The target is an Xaa-Pro dipeptidyl-peptidase-like domain-containing protein from Chloroflexota.

Target sequence: MTKSQRNISFTNGDITLEGVLHLPNDGDSLPAVVICHPHPRHGGDMDNAVVSALVRYLGEAGIAALRFNFRGVGLSEGSFDEGSGEISDAVEALSFLSLQDEVDPSRIGLAGYSFGAAVALIASTYGEVTQAIASIACPSRVFNEMGAHEMLHPKLLICGEFDHDFPAAQFGFLAKRFSDPKQIELIQGADHFFANSLDVIGELTGNFFQEWLCQQYQGKVQ

Starting minibinder: SIGEKTRAFFESIKDKMDPKDVEEFEDTITAFENSTENYDEDNQEIYETLEMAEEDIIKEEKENGQ

Predicted structure:
């Protein structure tokens, strides 16, 4: 098995976005996941530690990963658009990934951290590409709003026990309101940054996507 | 204060809540009460979450014919 990566770019309307496609092996019909980075004002970009951990554990699970910079970040054109443009960027990243020769377009997931989790949850409702979603430390208001929707694709919902932006009791209660199938994980001892829990959230995410993108059933309600 | 309202509301419904939720809400509310920091926004979010829990309790009581 030979890991590889390549720099990529794709367009969204008039702007070009940069990213990196990680291939876990030489396969030609791989499951794949788009990963959405946290807010740029807090130093967020596709090189973020949580994003990097997800790439590593997805690769160990035999899953390709696309990390990309939202508009106005790094070499991506445009400017930060307070969520609307970034949702569109994620939708275009999913479309780009589905067209890659190495990727099975029926086995694509979407993941995000912090701001990127909010983008991922919302973007997953557009089109038919997304088959499974992972949300890590999503802002509480978007999380509450998305829990009111009938979301039938498998969901992994992760938050840290000591996340000051999302009290543990609130997360636990709101996560249970999401439709099945879902997996709810409150990470003991972790704050919003997961500094000592990157391997835990990476492993949970890799196992989750391996279950739902690498096995023979889809749309199963649990 | 919103913190006092949140505690009072929680106490008024906790006997009908899921025990796992009760434990987590108690820990969260206690942490706010023991801090010198201002948690008014957090307490407001918890209060609104308790309103959702109360709605679930009322719905379940109606479905059980009680």

Nothing here was measured; every structure and outcome is a computed prediction.

## Trial 1: p.Asp21Leu + p.Asp56Glu

In the starting design, our first baseline, binder Asp21 and Asp56 form salt bridges with target Lys176 and Arg177, respectively. Predicted binding under these mutations is impaired, and the binder has no reliable placement. Leucine cannot pair with a charge and glutamate changes a bridge's reach, so either could be responsible.

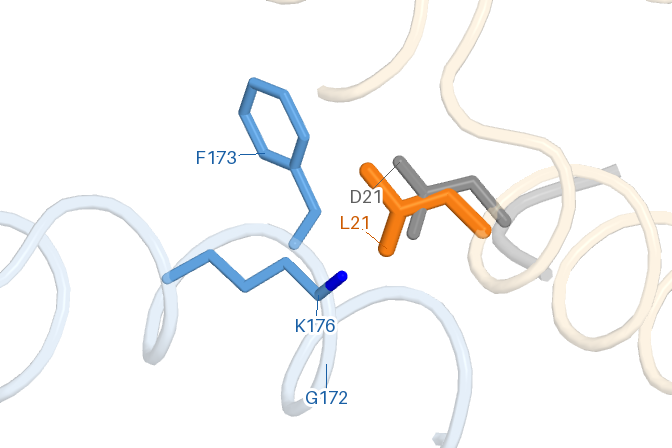
Binder p.Asp21Leu, with the old side chain gray, the new one orange, and target Gly172, Phe173 and Lys176 blue. Dashes in these pictures mark polar contacts in a single prediction; the description keeps to bonds found in a majority of the models.

## Trial 2: p.Glu45Phe

Glu45, on binder helix 3, only grazes target Ser140, Pro167 and Gln170. The variant is predicted to bind worse. Its docking is uncertain, perhaps because a rigid ring fits poorly beside this target loop.

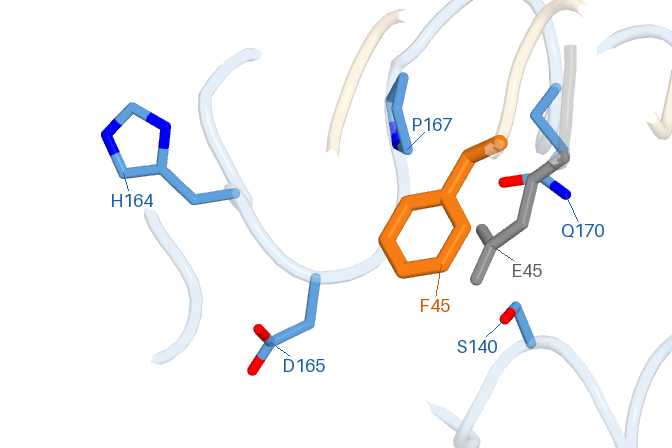
Binder p.Glu45Phe near target Ser140, Pro167 and Gln170.

## Trial 3: p.Phe32Lys

Phe32, on binder helix 2, rests against target Pro167. Our model suggests that lysine here hinders recognition. No convincing complex emerges. Aromatic rings stack well on proline, and a flexible, charged chain is probably a poor substitute.

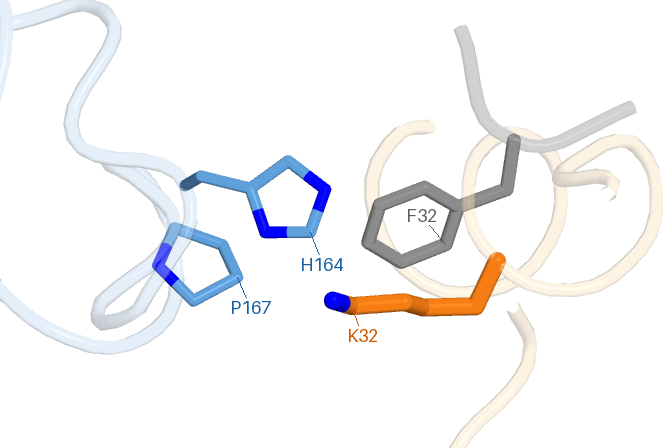
Binder p.Phe32Lys beside target His164 and Pro167.

## Trial 4: p.Glu24Val + p.Thr49Phe

Binder Glu24 lies against target Ala168 and Ala169, while binder Thr49 meets target Phe173. In the prediction, this form performs far worse than the baseline. With no dependable structure, the cause stays open: valine suits helices poorly, and phenylalanine may crowd the target's ring.

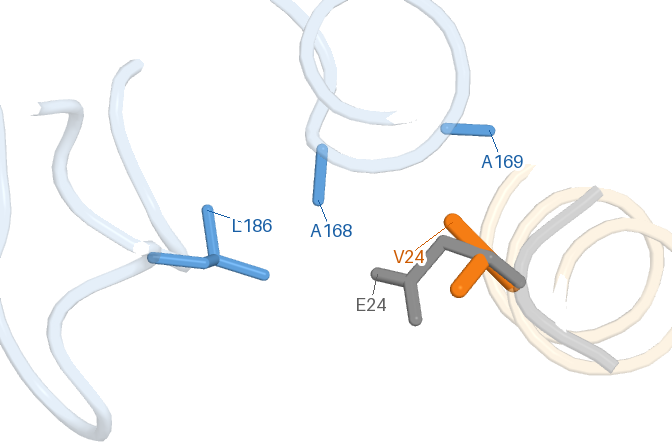
Binder p.Glu24Val, overlaid on the baseline pose, with target Ala168, Ala169 and Leu186.

## Trial 5: p.Glu45Lys

This mutation reverses the charge of binder Glu45, which skims target Ser140, Pro167 and Gln170. Predicted binding is greatly improved, and the variant becomes the baseline.

Lys45 lies along target Pro167 and hydrogen bonds to the backbone of His164 and Asp165. Its slim hydrocarbon stem plausibly suits the proline while its amine reaches the loop. Elsewhere, binder Asp42 gains a hydrogen bond to target His164 and binder Ile46 meets target Ala169, though binder Asp18 loses its salt bridge to target Lys176.

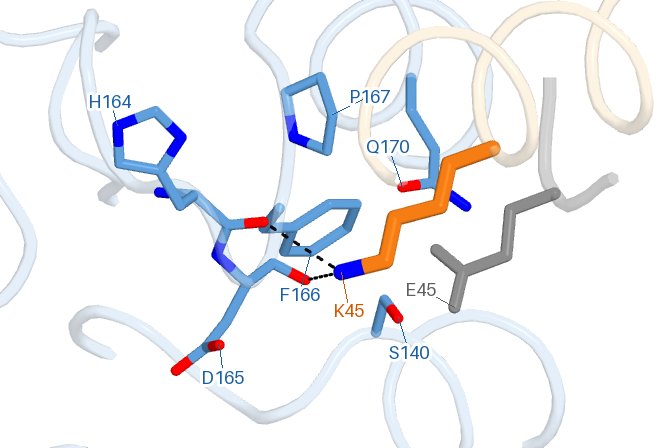
Binder p.Glu45Lys with target His164, Asp165 and Pro167.

## Trial 6: p.Asp18Gly + p.Asp56Gln

Asp18, in a binder loop, now only brushes target Lys176, while binder Asp56 pairs with target Arg177. The variant is expected to bind worse. Gly18 makes no lasting contact, Gln56 merely grazes target Phe173, and binder Glu24 leaves target Ala168 and Ala169. The lost salt bridge is a likely cause, though glycine may also loosen the loop.

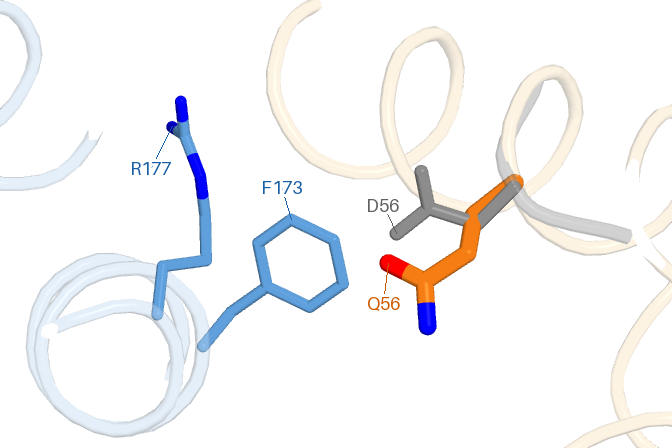
Binder p.Asp56Gln near target Phe173 and Arg177.

## Trial 7: p.Asp21Glu

Asp21, on binder helix 2, forms a salt bridge with target Lys176. Our model suggests that glutamate severely hinders recognition, and it cannot place the binder reliably. Since the charge is unchanged, side-chain length seems to matter.

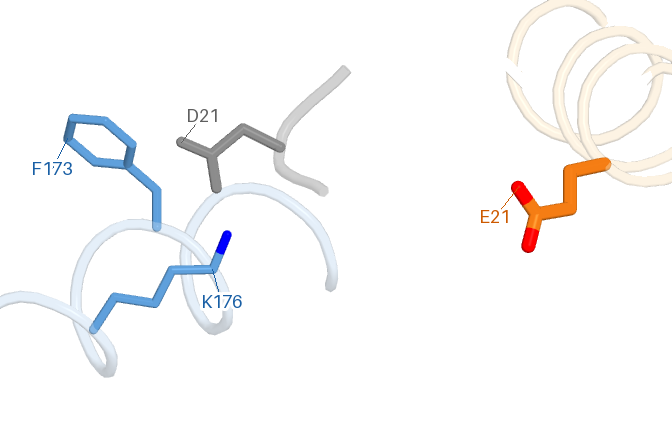
Binder p.Asp21Glu, overlaid on the baseline pose, with target Phe173 and Lys176.

## Trial 8: p.Ala31Tyr + p.Phe32Tyr

Binder Ala31 has no consistent target contact, and its neighbor Phe32 sits on target Pro167. This form is predicted to outperform the baseline, and both mutations carry forward. Tyr31 reaches target Phe162, while Tyr32 touches Pro167 only lightly. The new aromatic contact may explain the gain, but neither mutation is tested alone.

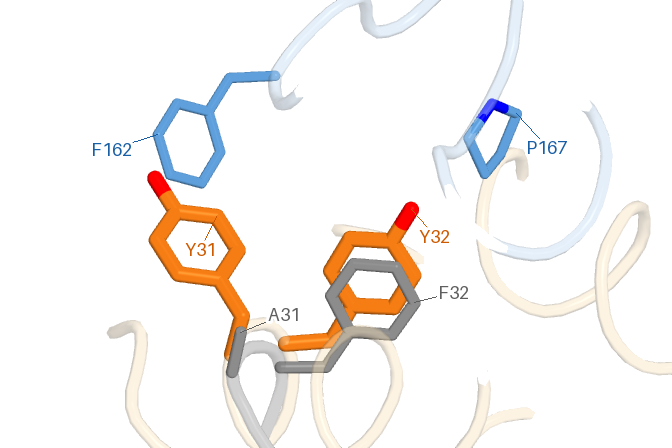
Binder p.Ala31Tyr + p.Phe32Tyr with target Phe162 and Pro167.

## Trial 9: p.Tyr31Phe + p.Met52Glu

Binder Tyr31 leans on target Phe162, and binder Met52 nestles among target Phe173, Leu174 and Arg177. Predicted binding is severely impaired, with no clear docking arrangement. Pressing a charge against a largely greasy patch is probably costly, although the missing tyrosine hydroxyl could contribute.

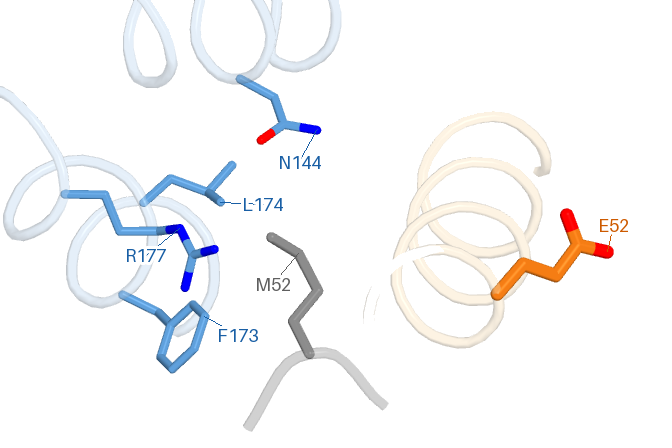
Binder p.Met52Glu, overlaid on the baseline pose, with target Phe173, Leu174 and Arg177.

## Trial 10: p.Lys45Asn

In the baseline, binder Lys45 bonds to the backbone of target Asp165 and covers Pro167. The asparagine variant is predicted to bind far worse. Asn45 keeps the proline contact but loses the bond. Binder Asp42 also lets go of target His164, while binder Thr49 picks up target Gln170. A short polar side chain may offer neither lysine's reach nor enough nonpolar surface to compensate.

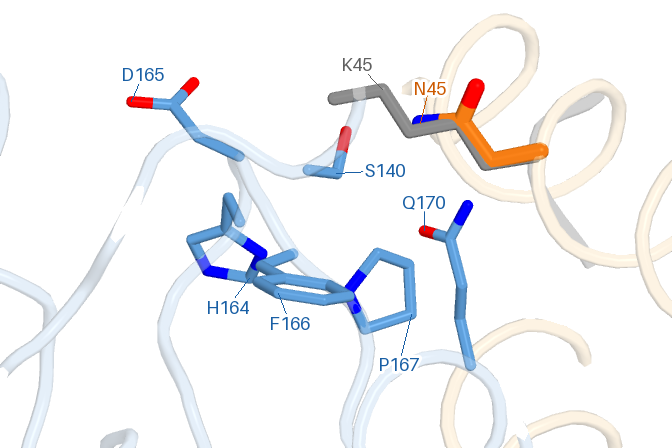
Binder p.Lys45Asn beside target His164, Asp165 and Pro167.

## Trial 11: p.Glu24Val + p.Tyr39Gln

Binder Glu24 contacts target Ala168 and Ala169, and Tyr39, in a binder loop, rests on target His164. Our model suggests that the pair hinders recognition. Val24 retains only Ala169, Gln39 has no stable contact, and binder Asp42 loses its bond to His164. Thinner packing at either site could account for the decline.

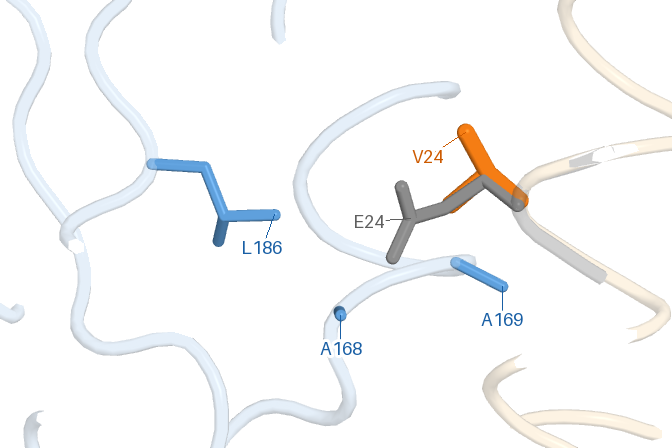
Binder p.Glu24Val near target Ala168, Ala169 and Leu186.

## Trial 12: p.Met52Trp + p.Asp56Gln

On binder helix 3, Met52 touches target Phe173, Leu174 and Arg177, and Asp56 pairs with that same arginine. As modelled, this form performs far worse than the baseline.

Trp52 keeps Phe173 and Leu174 but trades Arg177 for target Asn144, and Gln56 only skims Phe173. Binder Thr49 gains packing and a hydrogen bond with target Gln170. The added contacts apparently cannot make up for releasing the arginine, though tryptophan's bulk may also matter.

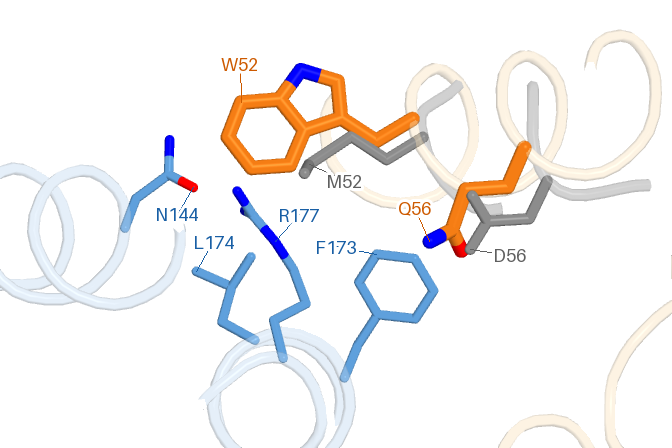
Binder p.Met52Trp + p.Asp56Gln with target Asn144, Phe173, Leu174 and Arg177.

## Trial 13: p.Asp42Gln

Asp42, on binder helix 3, hydrogen bonds to target His164. Predicted binding with glutamine is improved, making this the new baseline. Gln42 bonds to the histidine's backbone and sits against both it and target Pro167. Binder Tyr31 and Tyr32 also engage His164, by a hydrogen bond and packing respectively. The longer, neutral side chain probably fits this loop more closely.

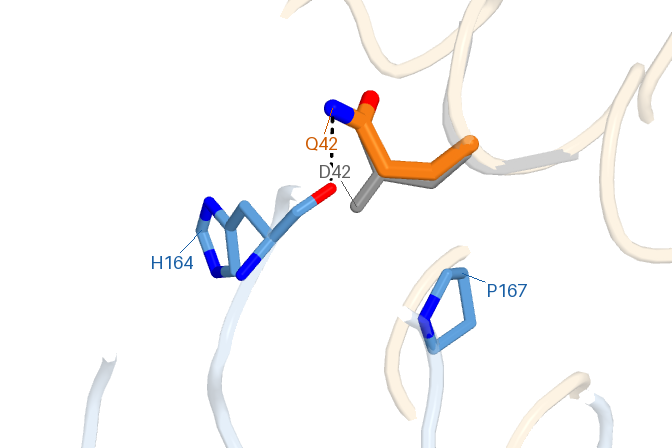
Binder p.Asp42Gln beside target His164 and Pro167.

## Trial 14: p.Lys20Glu + p.Glu24Leu

On binder helix 2, Lys20 makes no persistent contact, while Glu24 meets target Ala168 and Ala169. The variant is predicted to bind better and becomes the baseline.

Leu24 keeps both alanines and adds target Leu186, while Glu20 stays unengaged. Binder Asp18 regains its bridge to target Lys176, and binder Lys45 adds a hydrogen bond to target Ser140 and a salt bridge to Asp165. Target His164 loses its bond to binder Tyr31 and its packing with Tyr32 and Gln42. Leucine likely suits the nonpolar patch, but the charge reversal at position 20 may help too.

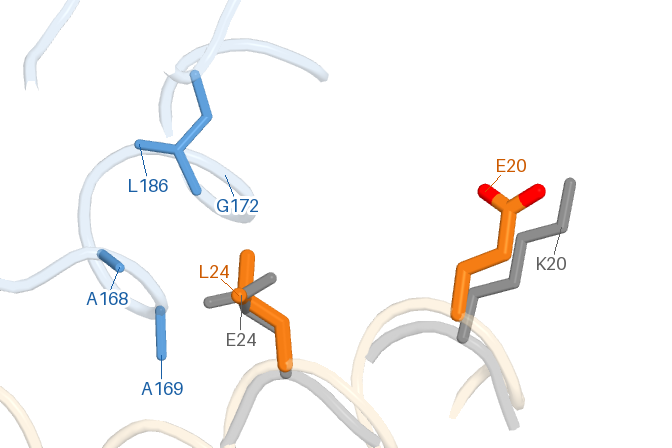
Binder p.Lys20Glu + p.Glu24Leu with target Ala168, Ala169, Gly172 and Leu186.

## Trial 15: p.Lys45Leu + p.Ile46Val

Binder Lys45 bonds with target Ser140 and Asp165 and lies against Pro167 and Gln170. Binder Ile46 touches target Pro167 and Ala169. Our model suggests that these mutations leave recognition about the same, so the baseline stays.

Both new residues contact only Pro167. Binder Tyr32 slips off that proline, and binder Thr49 gains target Gln170. The contacts do not explain why losing the polar bonds costs so little, though leucine's nonpolar surface may compensate.

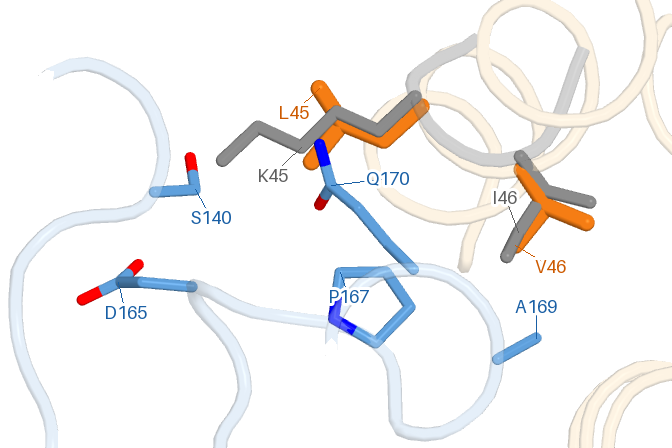
Binder p.Lys45Leu + p.Ile46Val with target Ser140, Asp165, Pro167, Ala169 and Gln170.

## What the target wants

The best design overall comes from trial 14 and is predicted to bind far better than the start. It carries p.Lys20Glu + p.Glu24Leu + p.Ala31Tyr + p.Phe32Tyr + p.Asp42Gln + p.Glu45Lys.

Final sequence: SIGEKTRAFFESIKDKMDPEDVELFEDTITYYENSTENYDEQNQKIYETLEMAEEDIIKEEKENGQ

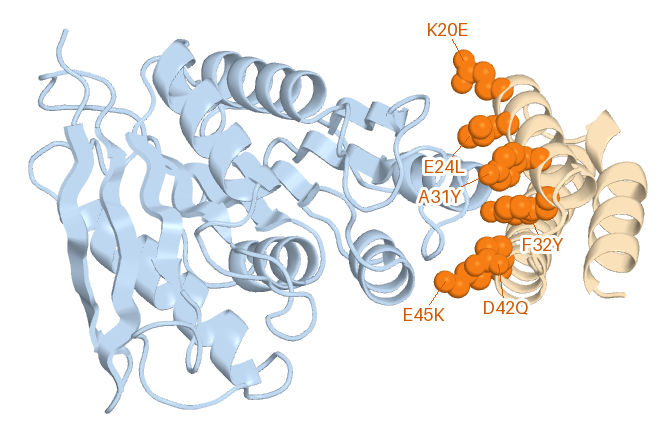
The final complex, with the target pale blue, the binder pale orange and side chains that differ from the start as orange spheres.

Along the target loop from Phe162 to Pro167, the predictions favor aromatic rings at binder positions 31, 32 and 39, glutamine at 42, and lysine at 45. Leucine at 45 is tolerated alongside valine at 46, so an aliphatic chain there may matter as much as charge.

Along the neighboring target helix, they favor close, mostly nonpolar packing. Binder Leu24, Phe25, Thr28 and Ile46 surround target Ala169, with Thr28 bonding to its backbone, while binder Phe25, Thr49, Met52 and Ala53 enclose target Phe173. Aspartates at binder positions 18 and 21 pair with target Lys176, and another at 56 pairs with target Arg177.

In the binder, the predictions argue against glutamate at 21, lysine at 32, and glutamate, phenylalanine or asparagine at 45. Less certainly, because these mutations come in pairs, they also disfavor leucine at 21, valine at 24, phenylalanine at 49, and the tested replacements for Tyr39, Met52 and Asp56.